# Substitutions in a minibinder against a TusA family sulfurtransferase

The target is a sulfurtransferase TusA family protein from Bacillota.

Target sequence: MREIDARGLSCPEPVMQVNMALKAFPGEELKILVSEAHSYHNVEDLLKDKKIAYEGKELEEHYEIIARP

Starting binder sequence: SREREADAIIRLAERAPALYQRILRARREGSPDYPRLVDELAGAQRELNRLKRRSPRAEEEARRRVAENTPVLIFIAAGEEDQELFIDSLRAQ

The predicted pose of the binder on its target:
């Protein structure tokens, strides 16, 4: 599992980072960290558009998404 | 020479994680250094793309050698267009 820390980035940068990671690590599971709810939803939308299975959760200080390409 | 070219790619890419963190800190704090730091990242990306174009085999070797270093590998592996869009977003902030 490869961790992609997009915390501290502003829209649309977290989605850009996730897209770059998907290309750099084809087929690898990604643990994606974002700070803001709208970044979380935008990453979900990217993954849905690409037909990538994922599980997301809100944690105390940030959001986490596990993407399983 | 492929080994030497891969070394150059890696040395350049290894600067990216710290520079990236400095950029994020500068934005958060409103530092006047922010535009200069973003330009430094853009310059590093341009030079890296130049090296990658000269030797696709050196890029391949560099990727293998840094495979366990996610931030460095992303900087090497990122497409030129994707990186330009990312830099444009940073400048727009």
């Amino acid at each position: 599992m490869r961790e992609i820390d997009a915390r501290g980035l502003s829209c649309p940068e977290p989605v850009m980072q996730v897209n770059m990671a998907l290309k750099a690590f084809p087929g690898e599971e990604l643990k994606i960290l974002v700070s803001e709810a709208h970044s979380y939803h935008n990453v979900e939308d990217l993954l849905k558009d690409k037909k990538i299975a994922y599980e997301g959760k809100e944690l105390e200080e940030h959001y986490e998404i596990i993407a399983r390409p | 020479s492929r080994e030497r070219e891969a070394d150059a790619i890696i040395r350049l890419a290894e600067r990216a994680p710290a520079l990236y963190q400095r950029i994020l800190r500068a934005r958060r704090e409103g530092s006047p250094d922010y535009p200069r730091l973003v330009d430094e990242l853009a310059g590093a990306q341009r030079e890296l793309n130049r090296l990658k174009r000269r030797s696709p085999r050196a890029e391949e070797e560099a990727r293998r050698r840094v495979a366990e270093n996610t931030p460095v590998l992303i900087f090497i592996a990122a497409g030129e267009e994707d990186q330009e869009l990312f830099i444009d977003s940073l400048r727009a902030q």

All structures and binding outcomes described here were computed, not measured.

## 1. Candidate T70W, Q93H

The binder substitutions T70W and Q93H compromised predicted affinity. In helix 4, T70 had hydrogen-bonded to target R2 and rested against R2 and F25. Tryptophan kept the packing but lost the bond, which may have mattered more than the added bulk. Near the target's S10, loop position 93 made only glancing contact before and after. The starting design remained the incumbent, the best so far.

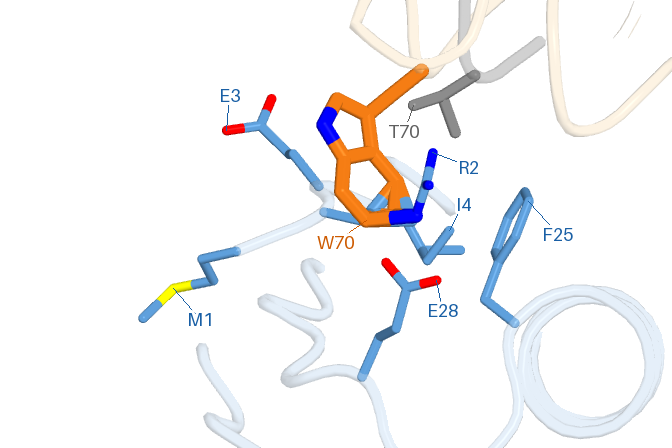
T70W, with the old side chain in gray, the new one in orange and target residues, including R2 and F25, in blue. Dashes in these pictures mark polar contacts in a single prediction; the text goes by what most predictions agree on, which may be fewer bonds.

## 2. Candidate T70M, F86E

With T70M and F86E, modelled recognition of the target was poorer. F86, in helix 5, had lain across target E13, M16, Q17 and M20, whereas glutamate only grazed P12 and M16. A negative charge probably suited that partly greasy, partly acidic surface badly. Methionine at 70 held target F25 but lost R2. The pose shifted, breaking the salt bridge from binder R27 to target E13 and the backbone hydrogen bond from binder A67 to target R2.

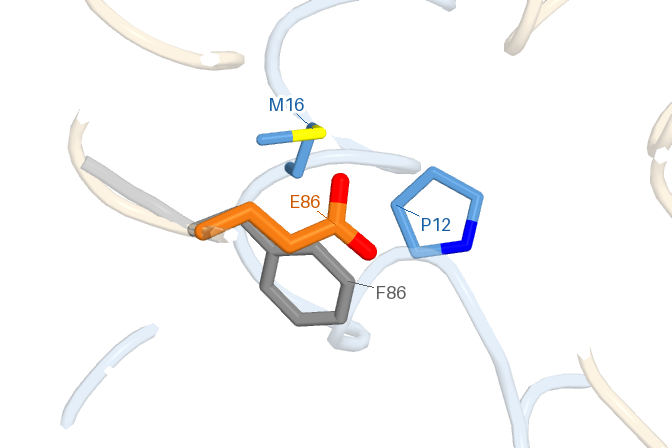
F86E near target P12 and M16, with the old binder laid onto the new pose.

## 3. Candidate T70I, L73Y

T70I with L73Y brought a large decrease in predicted binding. Both helix 4 positions had leaned on target F25. Isoleucine lacks threonine's hydroxyl for bonding to target R2, and tyrosine needs more room than leucine. Either could have hurt, but the complex could not be modelled reliably enough to tell.

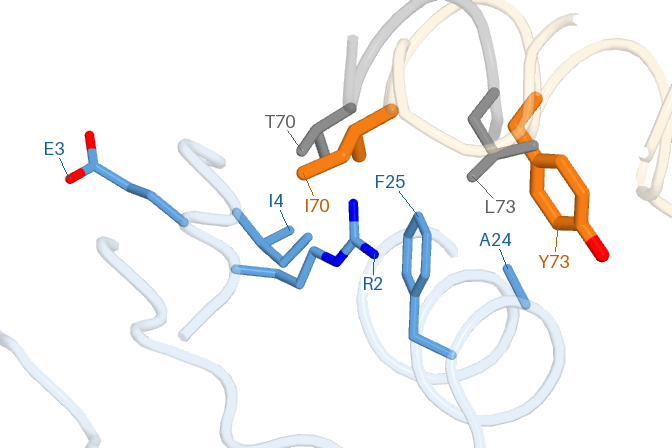
T70I and L73Y beside target R2, A24 and F25.

## 4. Candidate I74D, D82Q, Q83W

For I74D, D82Q and Q83W, the computed consequence was a large loss in complex formation. No dependable binding arrangement emerged, so any explanation rests on the old contacts. I74D put a charge where isoleucine had met target F25, D82Q removed the charge paired with target K23, and Q83W added bulk at the edge of target M20.

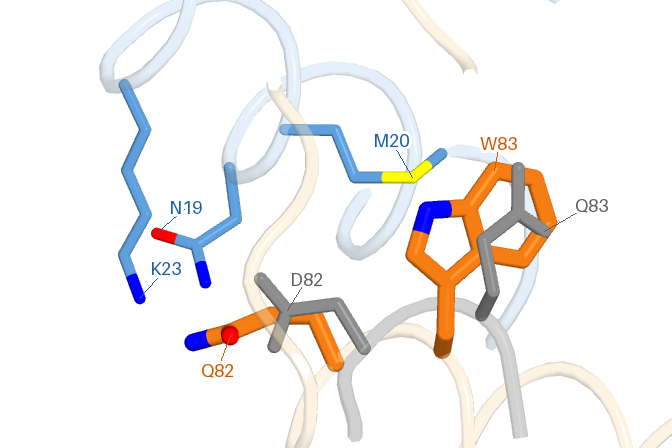
D82Q and Q83W near target N19, M20 and K23.

## 5. Candidate F86Y, Q93A

Against F86Y with Q93A, the incumbent had the advantage in predicted binding. Tyrosine still covered target E13, M16 and M20 and added a hydrogen bond to Q17, while alanine at 93 gave up a faint contact. Elsewhere, binder S89 lost its hydrogen bond to target E13, and binder L24 replaced Y20 against target L9. The new bond may have been offset by these changes, though neither substitution could be blamed alone.

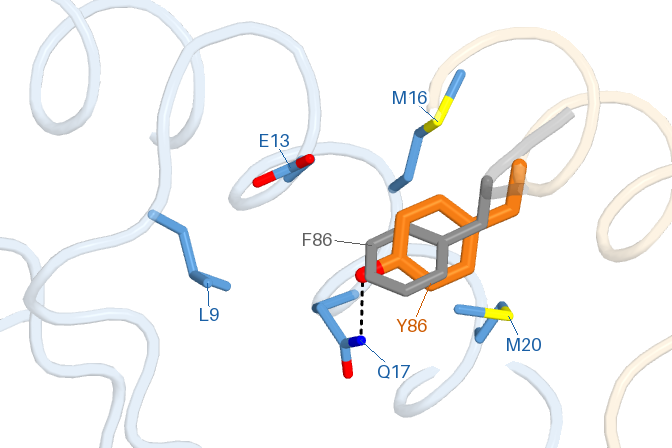
F86Y among target E13, M16, Q17 and M20.

## 6. Candidate R27H, L90Y

The computed outcome of R27H with L90Y was strongly negative for binding. Histidine, shorter than arginine and mostly uncharged, did not sustain the salt bridge from helix 1 to target E13. Tyrosine at 90 reached target C11 and P12 and hydrogen-bonded to the C11 backbone. However, binder S89 also released E13, and binder Y20 left target L9. Losing the polar partners of E13 plausibly outweighed the new contacts.

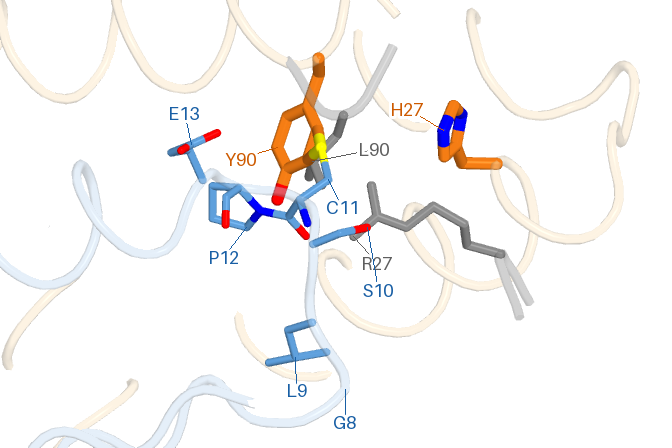
R27H and L90Y near target C11, P12 and E13.

## 7. Candidate T70Q, F86Y

T70Q with F86Y severely compromised predicted affinity, and the binder could not be placed with confidence. Glutamine can form hydrogen bonds, but it is longer and more flexible than the threonine that had bonded to target R2. Tyrosine at 86 had kept most of its packing in candidate 5, which cast some suspicion on T70Q without isolating it.

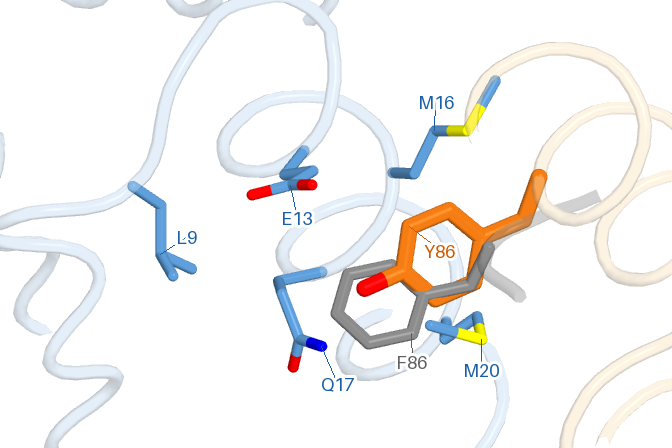
F86Y shown with target L9, E13, M16, Q17 and M20.

## 8. Candidate E68V, A78L

In the E68V, A78L variant, modelled recognition was far poorer. Both positions lay in binder loops, where E68 had brushed target R2 and A78 had sat against target M20. Valine removed a negative charge near the arginine, and leucine may have crowded a space suited to alanine. No trustworthy structure was available to check either idea.

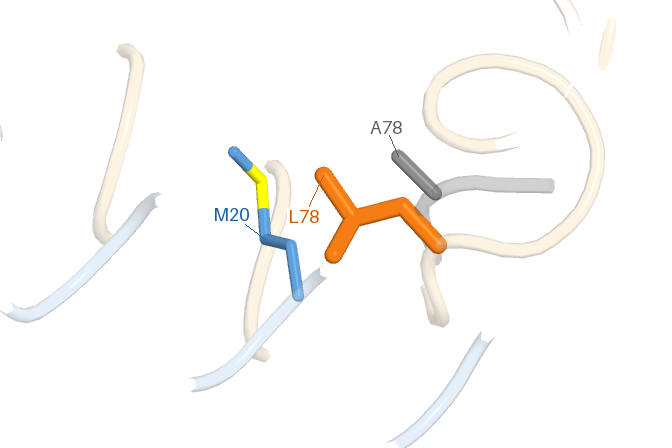
A78L next to target M20.

## 9. Candidate F86N, Q93M

Predicted binding decreased with F86N and Q93M. Asparagine only skimmed target E13, M16, Q17 and M20, where phenylalanine had fitted closely, and methionine at 93 found no stable partner. Binder I74 gained contact with target M20, and binder D82 gained a hydrogen bond to target N19. These apparently could not replace a broad ring lying over the target's methionines.

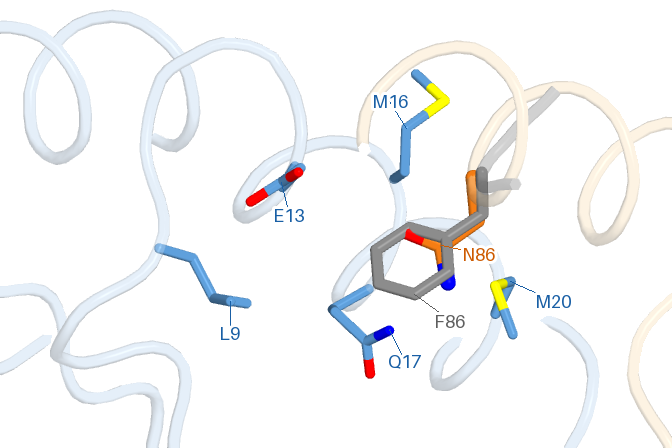
F86N facing target E13, M16, Q17 and M20.

## 10. Candidate N49Q, G79D

N49Q with G79D produced a computed gain in complex formation. Position 49, in helix 2, had no lasting target contact in either form. At loop position 79, aspartate came just within reach of target K23, which glycine had not. Attraction between their charges could have helped, although the contact was slight and the substitutions were not separated. This candidate became the incumbent, carrying both forward.

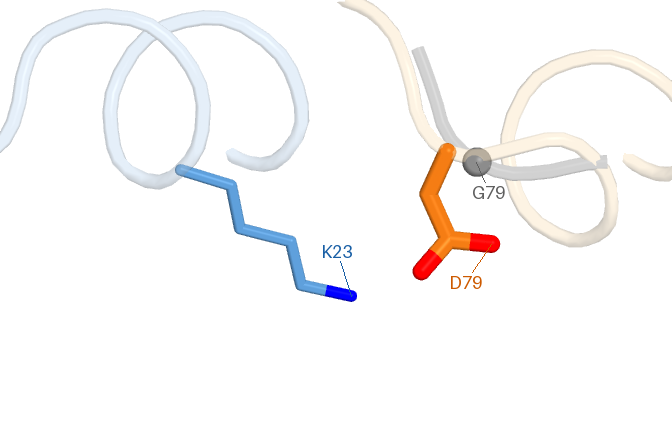
G79D near target K23.

## 11. Candidate R27Y, I74S, Q83E

Compared with R27Y, I74S and Q83E, the incumbent held a wide advantage in predicted binding. Tyrosine at 27 met target L9 but gave up the salt bridge to E13. I74 had nestled against target A21 and F25, while serine only grazed F25. Glutamate at 83 lost a faint contact with target M20, and binder A78 and F86 slipped off target M20 and L9, respectively. Both charge pairing and hydrophobic burial seemed to suffer.

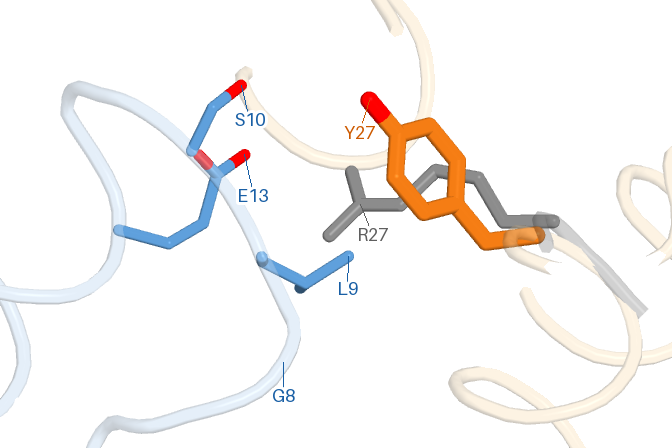
R27Y near target L9 and E13.

## 12. Candidate A78L, Q83N

A78L with Q83N was computed to be strongly negative for binding. Leucine still touched target M20, while asparagine lost glutamine's light contact with it. More tellingly, binder F86 came away from target L9, E13 and Q17. Both candidates containing A78L had now fared very badly, suggesting that extra bulk here disturbed the fit nearby, although A78L was never tried alone.

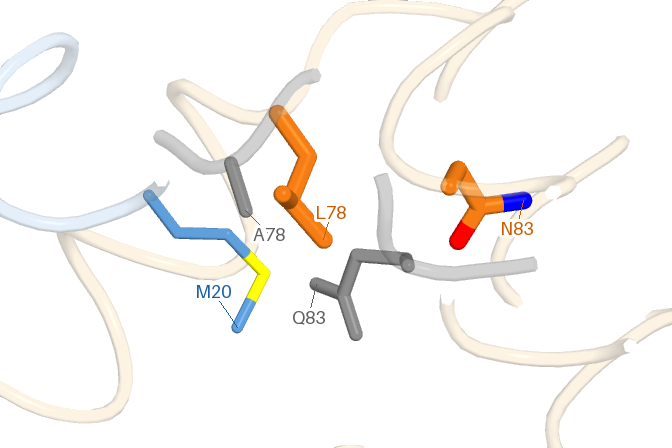
A78L and Q83N around target M20.

## 13. Candidate L73I, L90V

L73I and L90V left predicted affinity essentially unaltered. Isoleucine took over leucine's place against target F25, and valine at 90 made firmer contact with target E13. Binder F86 lost target L9, and binder S89 lost its hydrogen bond to E13. These conservative hydrophobic swaps appeared tolerable, but the incumbent stayed.

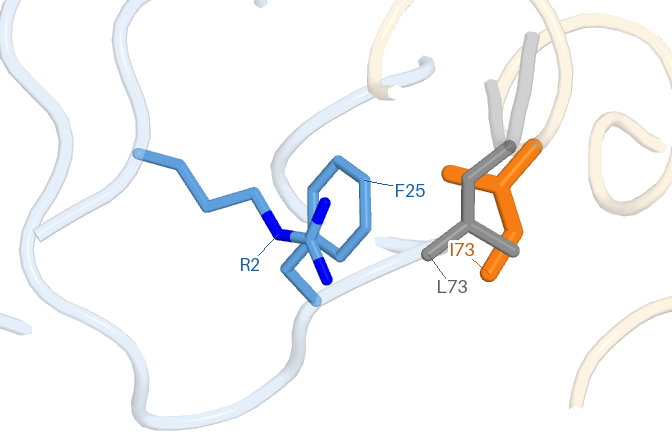
L73I beside target R2 and F25.

## 14. Candidate G43A, L85A, S89H

With G43A, L85A and S89H, modelled recognition of the target was better. In helix 5, S89 had hydrogen-bonded to target E13 and touched M16. Histidine kept both interactions and also laid its ring against target P12 and E13, a plausible source of the gain. Position 85 still only brushed target M16, and binder F86 lost target L9. G43A made no steady contact, though alanine generally stabilizes a helix better than glycine. All three substitutions entered the new incumbent.

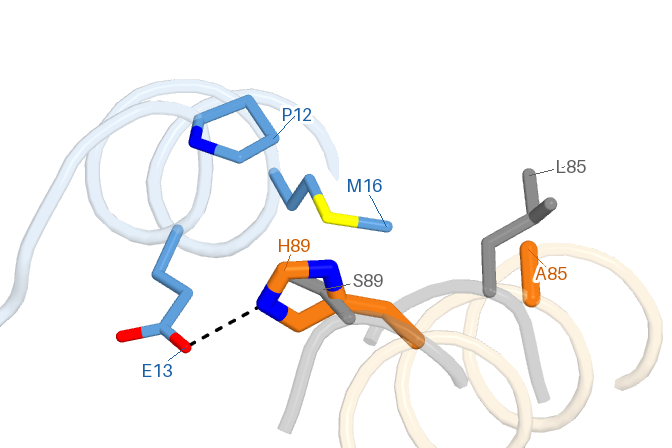
S89H and L85A near target P12, E13 and M16.

## 15. Candidate T70E, A85L

T70E with A85L decreased predicted binding. Glutamate lay against target R2 but lost threonine's hydrogen bond to it, along with the contact with target F25. Placing opposite charges near each other did not guarantee a salt bridge. Restoring leucine at 85 left the marginal contact with target M16 as it was, so the visible losses centred on position 70.

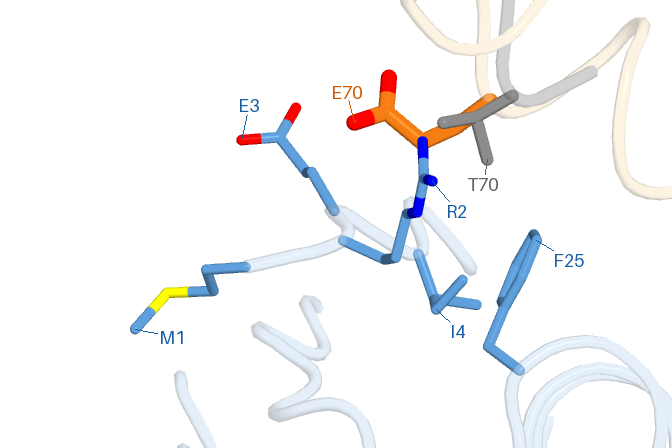
T70E near target R2 and F25.

## 16. Candidate F86Y, L90F

F86Y with L90F made no appreciable difference to computed complex formation. Tyrosine preserved the packing on target E13, M16 and M20, and added contact with Q17, including a hydrogen bond. Phenylalanine at 90 remained at the fringe of target E13. Tyrosine could therefore be accommodated at 86 in this setting, but its extra bond brought no evident benefit. The incumbent was retained.

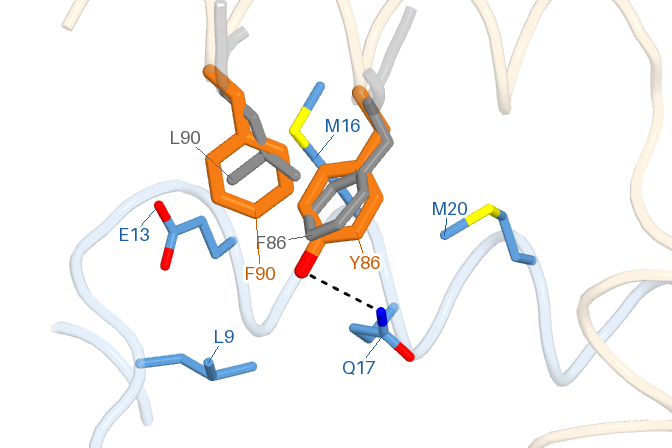
F86Y and L90F with target E13, M16, Q17 and M20.

## 17. Candidate E14Y, T70E, A85P

Against E14Y, T70E and A85P, predicted binding favored the incumbent by a wide margin. This time E70 formed a salt bridge with target R2 and kept contact with F25. Binder Y20 gained a hydrogen bond to target E13, and binder I74 reached target M20, while position 14 stayed off the interface. However, binder F86 lost target E13 and M20. Proline lacks the backbone NH that a helix relies on, so A85P may have distorted helix 5 right beside that ring.

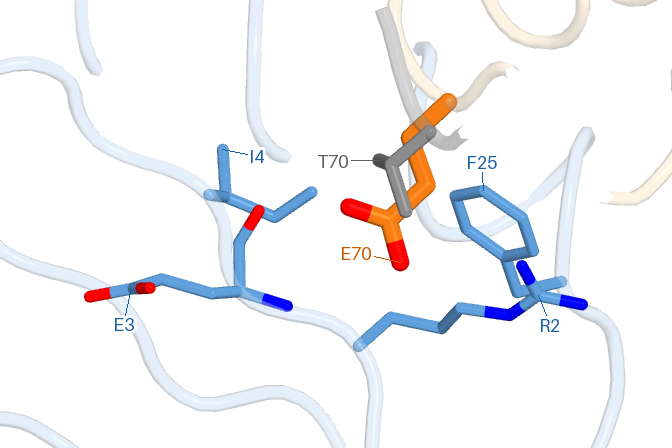
T70E shown with target R2, E3, I4 and F25.

## 18. Candidate P17A, F75H

The computed outcome of P17A with F75H was positive for binding. Neither position, in helices 1 and 4 respectively, contacted the target steadily before or after. Binder D79, however, now settled against target K23 and formed a salt bridge. Removing a proline may have steadied helix 1, but the contacts did not reveal how either substitution produced the gain. Both were kept.

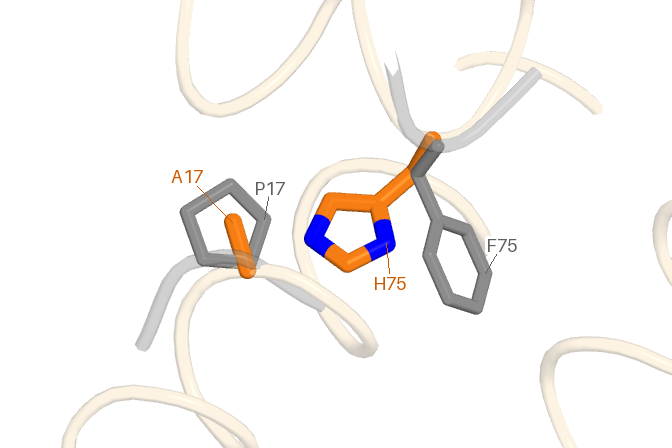
P17A and F75H, with no target residue close enough to be drawn.

## The final design

Candidate 18 was the best overall, with a confidently modelled interface and far better predicted binding than the start. It carried P17A, G43A, N49Q, F75H, G79D, L85A and S89H.

Final binder sequence: SREREADAIIRLAERAAALYQRILRARREGSPDYPRLVDELAAAQRELQRLKRRSPRAEEEARRRVAENTPVLIHIAADEEDQEAFIDHLRAQ

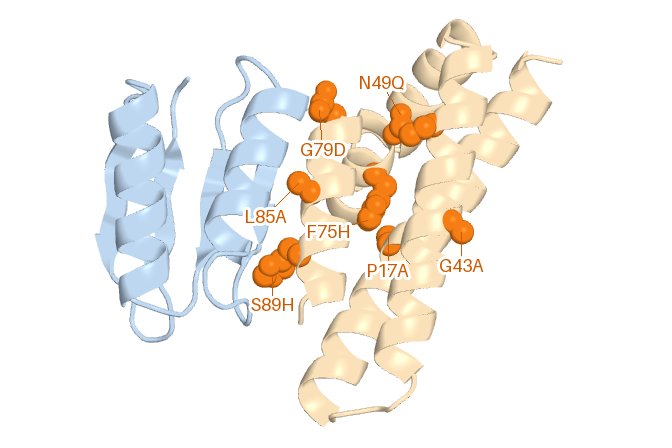
The whole final complex, with the target in pale blue, the binder in pale orange and side chains that differ from the start as orange spheres.

## What this target wants from a binder

The predictions favored a hydrophobic core with charged and hydrogen-bonding partners around it. Every candidate combined substitutions, so the preferences at single positions are inferences.

At the core, they favored an aromatic ring at binder position 86 over target E13, M16 and M20, with phenylalanine retained and tyrosine tolerated in one setting. Aliphatic side chains suited 73 and 74, both against target F25, with I74 also covering M20 and A21. A small alanine suited 78 beside target M20, and binder L24 covered target L9 in the final model.

Around the core, the favored design paired target E13 with binder R27 and H89, whose ring also met target P12 and M16. Target K23 took salt bridges from aspartates at 79 and 82. Target R2 hydrogen-bonded to the backbone of binder A67 and to T70, and every candidate that replaced this threonine fared worse.

The predictions argued against replacing R27 or T70, putting nonaromatic polar residues at 86 or polar ones at 74, enlarging A78, and placing proline in helix 5. New contacts gave no predicted benefit when they came with the loss of these core interactions.